# Shaping a minibinder against a RelE/ParE family toxin

Target, a bacterial type II toxin-antitoxin system RelE/ParE family toxin: MEVRLHPLARSELARAPMGERRAIANAIDKLAVSGAQLAYSHSSAVQGASGLRELRPRAGRSPWRAFYRRAGEMLVVAAIGPEAQADPRGFRRAVEDALARLTESSD

Starting design, a 75-residue minibinder: QSGLTTEELGQLQQQLFDEAENEANARGASTSELDRLGEKFFERWQRATSRAEKRRVLRDTVRALDRFLRRLRAQ

Here is the predicted structure of the unmutated complex.
Amino acid sequence: MEVRLHPLARSELARAPMGERRAIANAIDKLAVSGAQLAYSHSSAVQGASGLRELRPRAGRSPWRAFYRRAGEMLVVAAIGPEAQADPRGFRRAVEDALARLTESSD
Amino acid sequence: QSGLTTEELGQLQQQLFDEAENEANARGASTSELDRLGEKFFERWQRATSRAEKRRVLRDTVRALDRFLRRLRAQ
């Protein structure tokens, strides 16, 4: 299944440490292979954000997350940010950013 | 489960994974078995080349998740 990164998510990924960029890239590859069926521990629902999922690099051992949603026949990674326990405010901001970016790019 | 399309089975298995994760976390229970089920699903899904094989992987995973949830709720 095709996976696309929103331009701002691509920028956020570029700011991650090199080891975490690789972990996120590997997780995106797994998402592309499994498509919408990707599940725990590689993917979890974001509570309170219908359809939004968090991609979990290293099966959740990374403190970084990629927030994505299905858009037709593709998956869009709309934000890169921290996991909720590591940075609750950063998590909320990343989720809000993802939702806003997905609303702007869809109709 | 025998009346579900392959897509519906995929949605069900993902929903059951999400439910199992939420329930284990709410109870403070270990997610180690759930991790193993997820890895097994990923490995089998990656190898599956036909619709019938993919359906079998999904059905087996749903059954395993149902068993996990029953055991979790019995604690």

The site runs from a target helix (K30, V33, S34) through a loop (A36 to H42) into a strand (S43 to A45), with the target's R53 and R56 alongside. The binder meets it with two helices. Helix 1 presents Q13, Q14, F17, D18 and E21, while helix 2 presents T31, L34, E39, F41, F42 and W45, among others.

All structures and binding effects here are computed, not measured. Each variant is made from, and compared with, the best design so far, called the parent.

## Around the target's Y40 loop

What does G38W do to the binder's predicted affinity?

Prediction: It lowers it sharply. In the parent, G38 on helix 2 just grazes target Y40, and with tryptophan there the complex cannot be modelled reliably. Glycine has only a hydrogen for a side chain, so it probably lets the helix approach the loop more closely than a bulky ring allows.

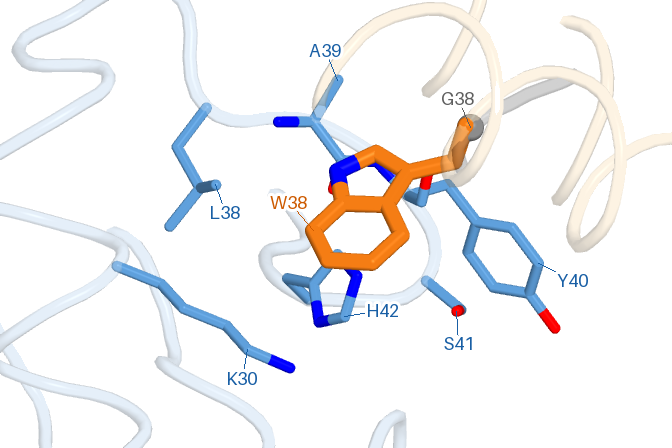
G38W overlaid on the parent's pose, with the old residue gray, the new one orange, and target K30, L38, A39, Y40, S41 and H42 blue. Each close-up shows one of several predicted models, with close polar atoms joined by dashes; a bond that most other predictions lack is treated as absent in the text.

Going by predicted binding, is D35W a change I'd regret ordering?

Prediction: No, it improves binding, and this variant becomes the parent. Old and new side chains alike only brush target Y40 and S41 from helix 2. Elsewhere, binder D18 gains a hydrogen bond to the target's A45 backbone and binder E21 gains a salt bridge with target R56, while binder T31 stops packing against Y40. The benefit may be indirect, through a shift in how the binder sits.

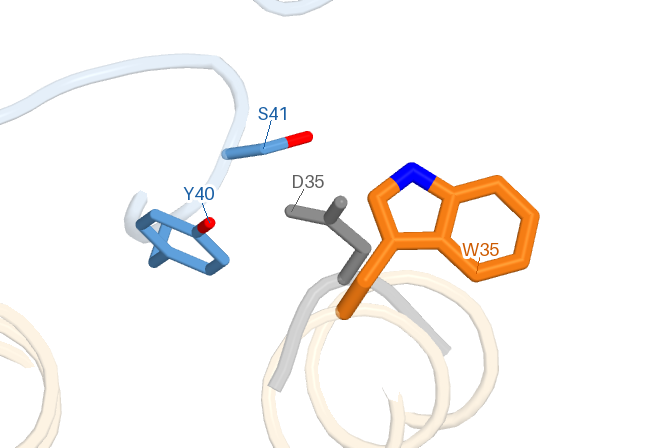
D35W beside target Y40 and S41.

Is F17D/F41L expected to outperform the parent at binding?

Prediction: No, it falls far short, with no dependable bound arrangement. The parent's F17 on helix 1 rests against target A39 and Y40, while its F41 on helix 2 skims target Q37. Putting a charge where a ring packs is probably costly, but this pair does not separate the two effects.

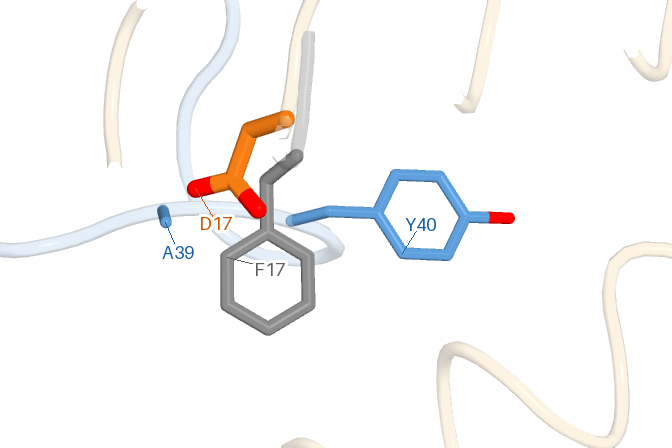
F17D overlaid on the parent's pose, with target A39 and Y40.

In the modelling, is D18A/G38P affinity-enhancing, affinity-reducing or affinity-neutral?

Prediction: Strongly affinity-reducing, and no convincing complex emerges. Alanine removes the helix 1 carboxylate that pairs with target R53 and hydrogen-bonds to the target's A45 backbone. Proline may distort helix 2 where it passes target Y40. Either change could be responsible.

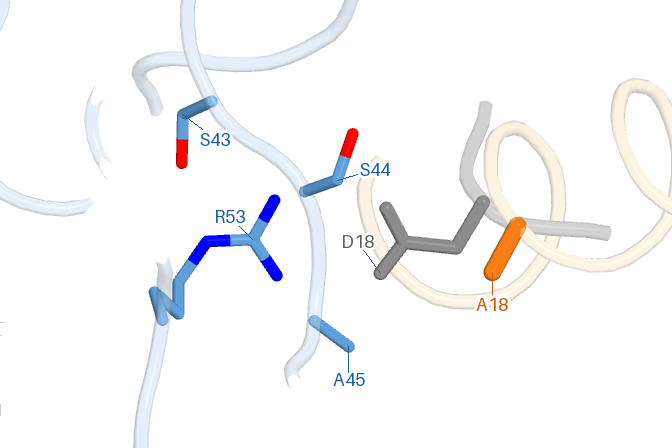
D18A overlaid on the parent's pose, with target S43, S44, A45 and R53.

Could you tell me whether T31R gains or loses predicted affinity?

Prediction: Neither to any clear degree, so the parent keeps T31. This helix 2 threonine hydrogen-bonds to target Y40, whereas arginine lies against the tyrosine. The exchange of a polar contact for packing appears roughly even.

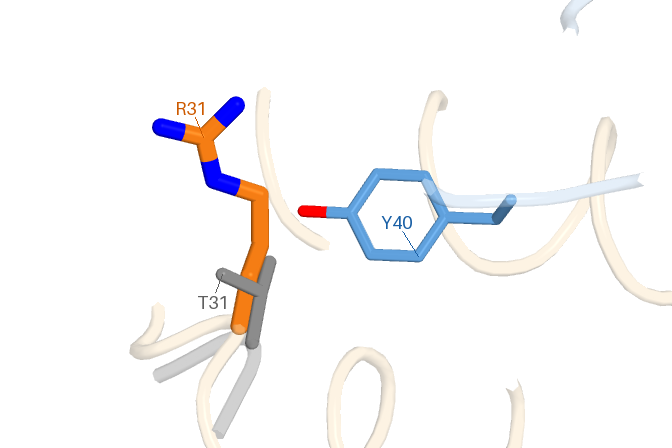
T31R beside target Y40.

## Helix 1 along the target's backbone and R53

Does Q14R help or hurt modelled binding?

Prediction: It hurts. Binder Q14 hydrogen-bonds to the backbone of target A36 and L38 and leans on target R53. Arginine keeps the A36 bond and packs there, but loses the L38 bond and brings its positive charge close to R53, where repulsion is plausible. Binder E21 also loses its salt bridge with target R56, although binder T31 regains packing with target Y40.

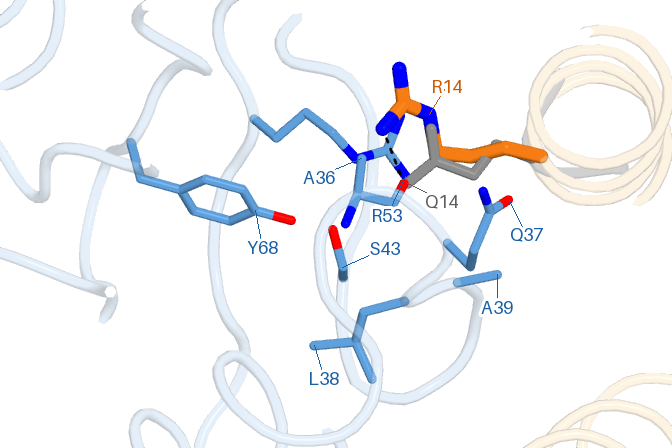
Q14R among target A36, Q37, L38, A39, S43, R53 and Y68.

What does Q13L do to computed affinity?

Prediction: It lowers it. Binder Q13 hydrogen-bonds to the backbone of target Q37. Leucine's side chain cannot make that bond and only grazes target Q37 and A39, so it seems to offer little in return. The salt bridge from binder E21 to target R56 disappears too.

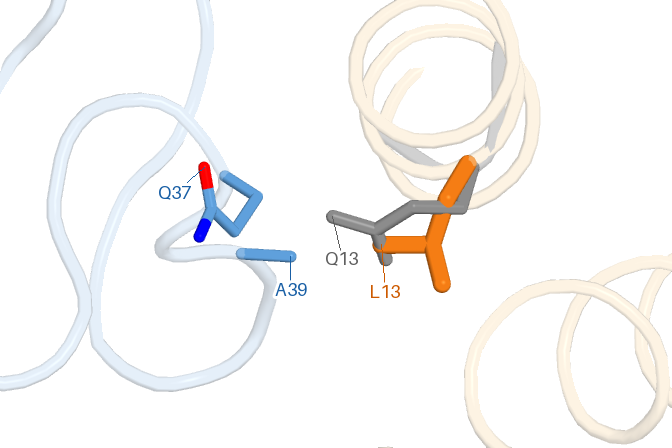
Q13L beside target Q37 and A39.

Would I regret ordering D18W, judging by expected binding?

Prediction: Probably, as binding gets much worse and the binder has no reliable placement. Tryptophan cannot reproduce the aspartate's salt bridge with target R53, and it is a poor substitute as a partner for the target's A45 backbone. Together with D18A/G38P, this suggests that the spot suits a small acidic side chain.

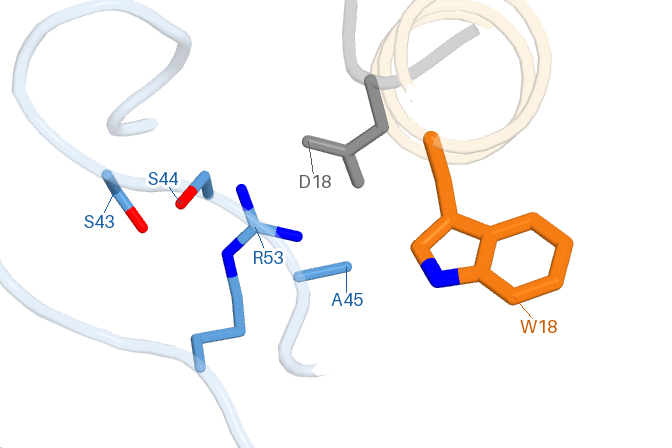
D18W overlaid on the parent's pose, with target S43, S44, A45 and R53.

## Both helices, from the target's K30 to R56

Is A24V/T31R predicted to bind better than the parent?

Prediction: Yes, it outperforms it, and both changes carry forward. Binder position 24 on helix 1 makes no lasting target contact as alanine or valine, and R31 trades threonine's hydrogen bond to target Y40 for a light touch. Since T31R alone is about neutral, V24 seems to matter, by itself or together with R31. It might improve packing within the binder, but the interface contacts do not explain the gain.

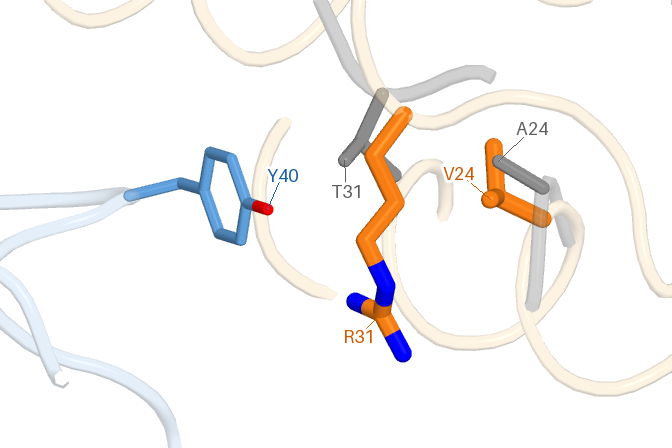
A24V/T31R, shown with target Y40.

How would you categorise the computed effect of E21K: affinity-enhancing, reducing or neutral?

Prediction: Affinity-reducing, by a wide margin. Binder E21 on helix 1 lies against target Y40, hydrogen-bonds to target S44 and forms a salt bridge with target R56. Lysine preserves the Y40 and S44 contacts but sets a positive charge beside R56. Turning attraction into repulsion is the likely cause.

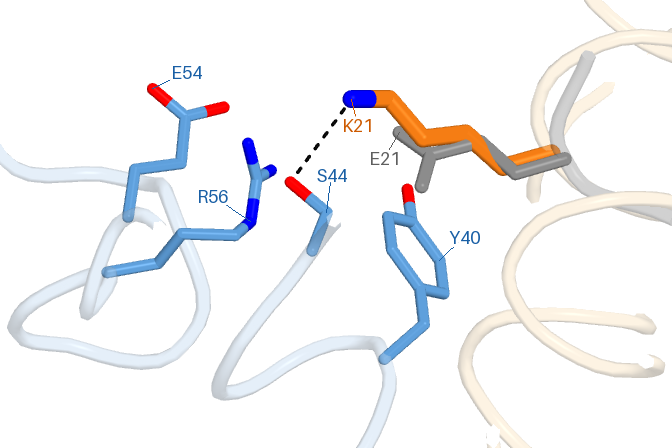
E21K among target Y40, S44, E54 and R56.

Does F42L lose or gain modelled affinity relative to the parent?

Prediction: Neither, and F42 stays. This helix 2 ring nestles against target K30, L38 and H42. The smaller leucine makes only glancing contact with those residues and target S34, while binder Q14 picks up packing with target Q37. An aromatic ring appears dispensable here, at least when another hydrophobic group replaces it.

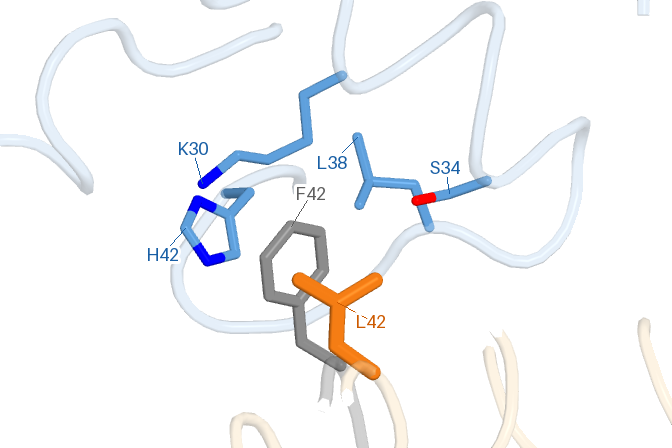
F42L among target K30, S34, L38 and H42.

Is G38L expected to help or hurt binding?

Prediction: It hurts badly. The parent's G38 sits just within reach of target Y40, and leucine leaves no trustworthy model of the complex. As with tryptophan, the simplest reading is that helix 2 has too little room beside the loop.

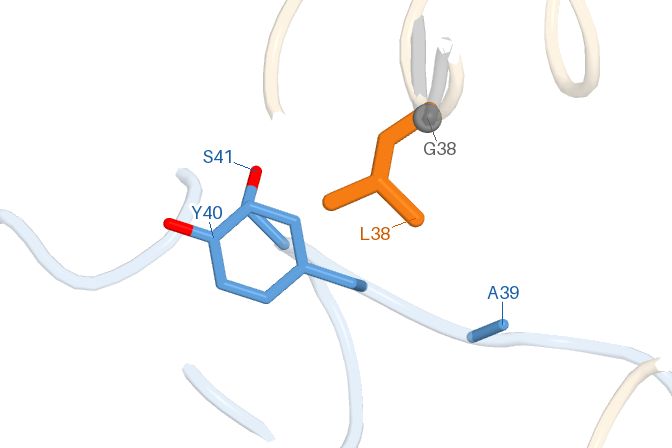
G38L overlaid on the parent's pose, with target A39, Y40 and S41.

## The face spanning the target's Q37 and Y40

What does Q14I do to predicted affinity?

Prediction: It raises it, and I14 joins the parent. Glutamine's hydrogen bonds to the target's A36 and L38 backbone and its contact with target R53 give way to packing against target Q37 and A39. Binder Q13 and the backbone of binder G10 also gain hydrogen bonds to Q37. A compact, uncharged side chain may seat helix 1 better on the loop while avoiding the repulsion suspected with arginine.

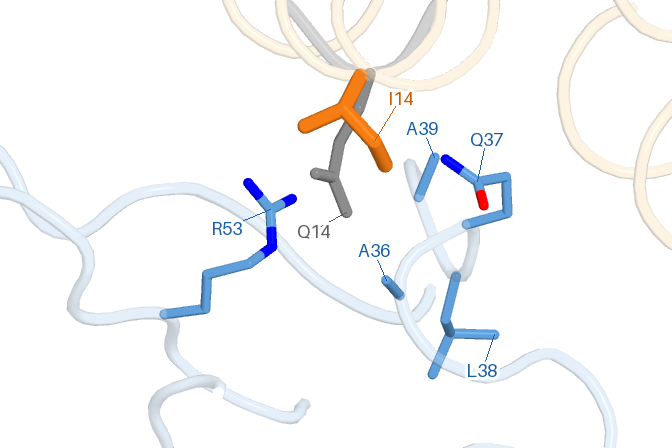
Q14I among target A36, Q37, L38, A39 and R53.

On computed binding, is F17R an order I'd regret?

Prediction: Probably, because binding gets far worse and no bound position is well supported. Binder F17 covers target A39 and Y40 with a flat, nonpolar ring, whereas arginine is flexible and charged. This single change supports what F17D/F41L suggests, that the patch prefers hydrophobic packing to a charge of either sign.

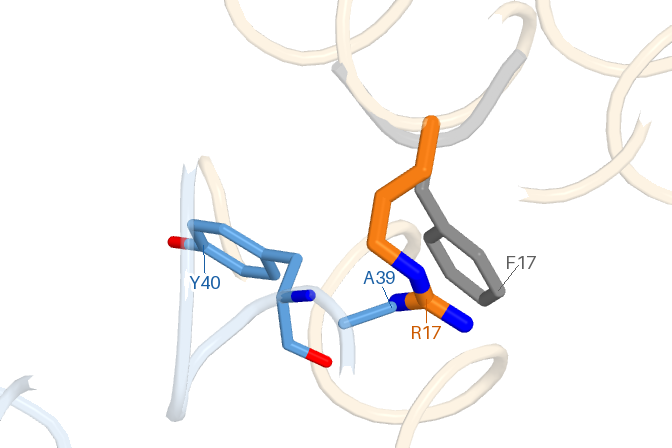
F17R overlaid on the parent's pose, with target A39 and Y40.

With I14 now in place, is E21K expected to outperform the parent?

Prediction: No, it again underperforms severely. Lysine retains the contacts with target Y40 and S44 and even finds a salt bridge with target E54, yet it remains near the like charge of target R56. Binder W45 also loses its hydrogen bond to the target's S34 backbone. The new pairing apparently cannot replace glutamate's pairing with R56.

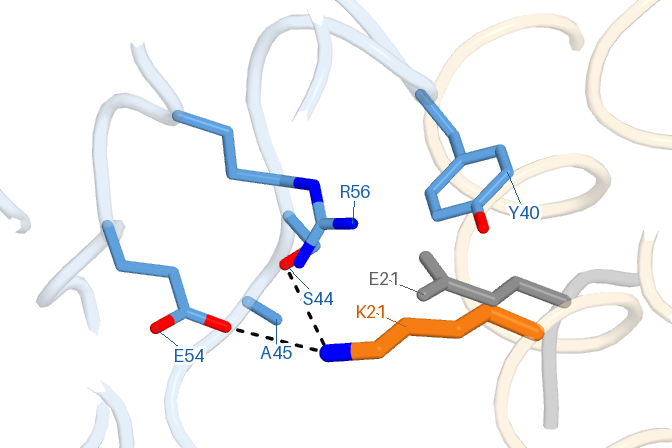
E21K among target Y40, S44, A45, E54 and R56.

Is L34Y predicted to enhance affinity, reduce it or leave it alone?

Prediction: It reduces it greatly. Binder L34 on helix 2 fits against target Y40, and the tyrosine variant cannot be placed with confidence. Its longer, rigid ring and polar hydroxyl may not fit a space that suits leucine.

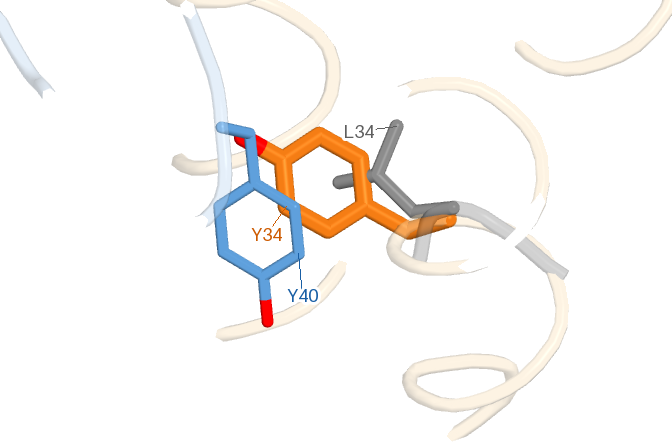
L34Y overlaid on the parent's pose, with target Y40.

Could you say whether E21N/W45T gains or loses computed affinity?

Prediction: It loses a great deal. Binder N21, shorter than glutamate and neutral, still meets target Y40 but no longer bonds to target S44 or R56. On helix 2, W45 lies across target S34 and Q37 and hydrogen-bonds to the S34 backbone, while threonine makes no persistent contact.

Target Q37 also loses hydrogen bonds with binder G10 and Q13 and packing with binder F41. New contacts from binder R31, E39 and F42 to target Y40, S41 and H42, respectively, do not appear to compensate. The loss cannot be assigned to either change alone.

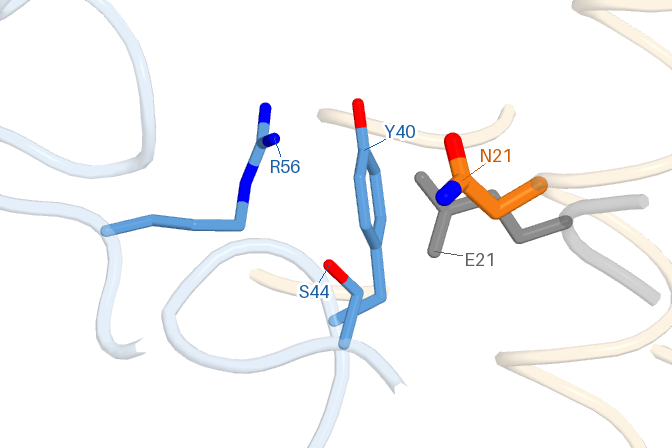
E21N beside target Y40, S44 and R56.

Does G10Y help or hurt predicted binding?

Prediction: It hurts severely, leaving no credible bound structure. On helix 1, the parent's G10 hydrogen-bonds through its backbone to target Q37. Tyrosine has the same backbone groups, so its bulk probably prevents the close approach this bond needs.

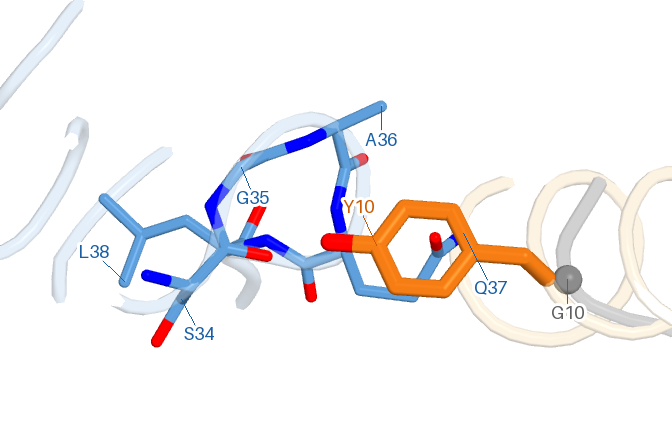
G10Y overlaid on the parent's pose, with target S34, G35, A36, Q37 and L38.

What does W35R do to the binder's expected affinity?

Prediction: It raises it, and R35 is kept. Like tryptophan and aspartate before it, arginine only skims target Y40 and S41 from helix 2, so the contacts do not account for the improvement. The progression from negative to neutral to positive could reflect a longer-range electrostatic preference, though that is only an inference.

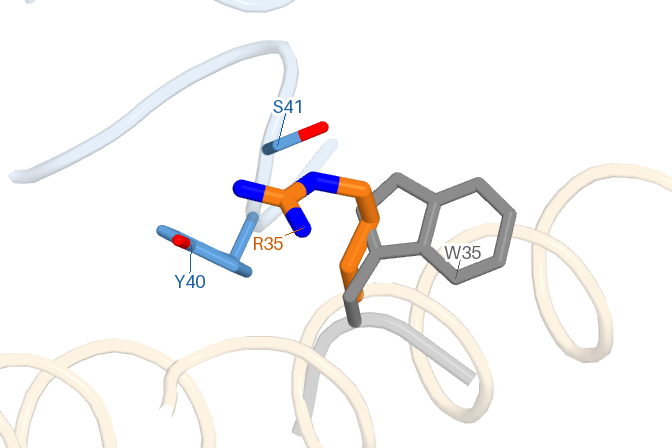
W35R beside target Y40 and S41.

## The whole interface

The best design overall carries Q14I/A24V/T31R/D35R relative to the start. It is predicted to bind far better than the starting design, and its interface is modelled with confidence.

Final sequence: QSGLTTEELGQLQIQLFDEAENEVNARGASRSELRRLGEKFFERWQRATSRAEKRRVLRDTVRALDRFLRRLRAQ

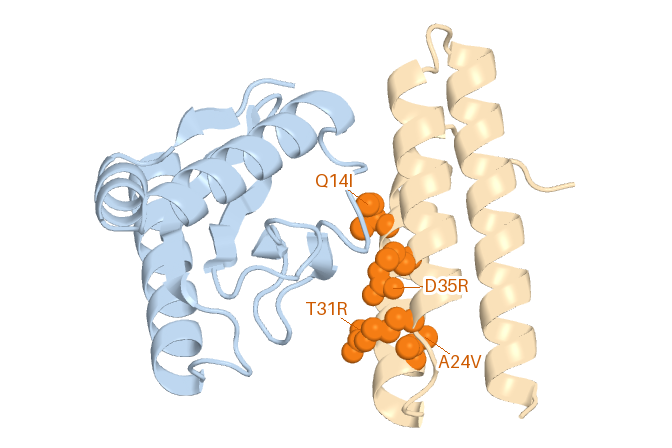
The final complex, with the target pale blue, the binder pale orange and the side chains that differ from the start as orange spheres.

The predictions favor a binder that packs closely around the target's Q37 to Y40 stretch. On helix 1, that means a compact hydrophobic residue at 14, an aromatic ring at 17 and a hydrogen-bonding glutamine at 13. The binder's acidic D18 and E21 complement target R53 and R56 and also bond to the target's strand at A45 and S44.

On helix 2, the favored design sets L34 against target Y40, and F41 and W45 against target Q37, although those two rings are changed only in paired variants. Binder position 42 accepts phenylalanine or leucine. Arginine at 35 and the V24 and R31 pair are also favored, despite having little direct contact with the target.

The predictions argue against bulk at binder G10 and G38, tyrosine at 34, leucine at 13, a charge at 17, loss of the acid at 18, and positive charge at 14 or 21, where it faces the target's arginines.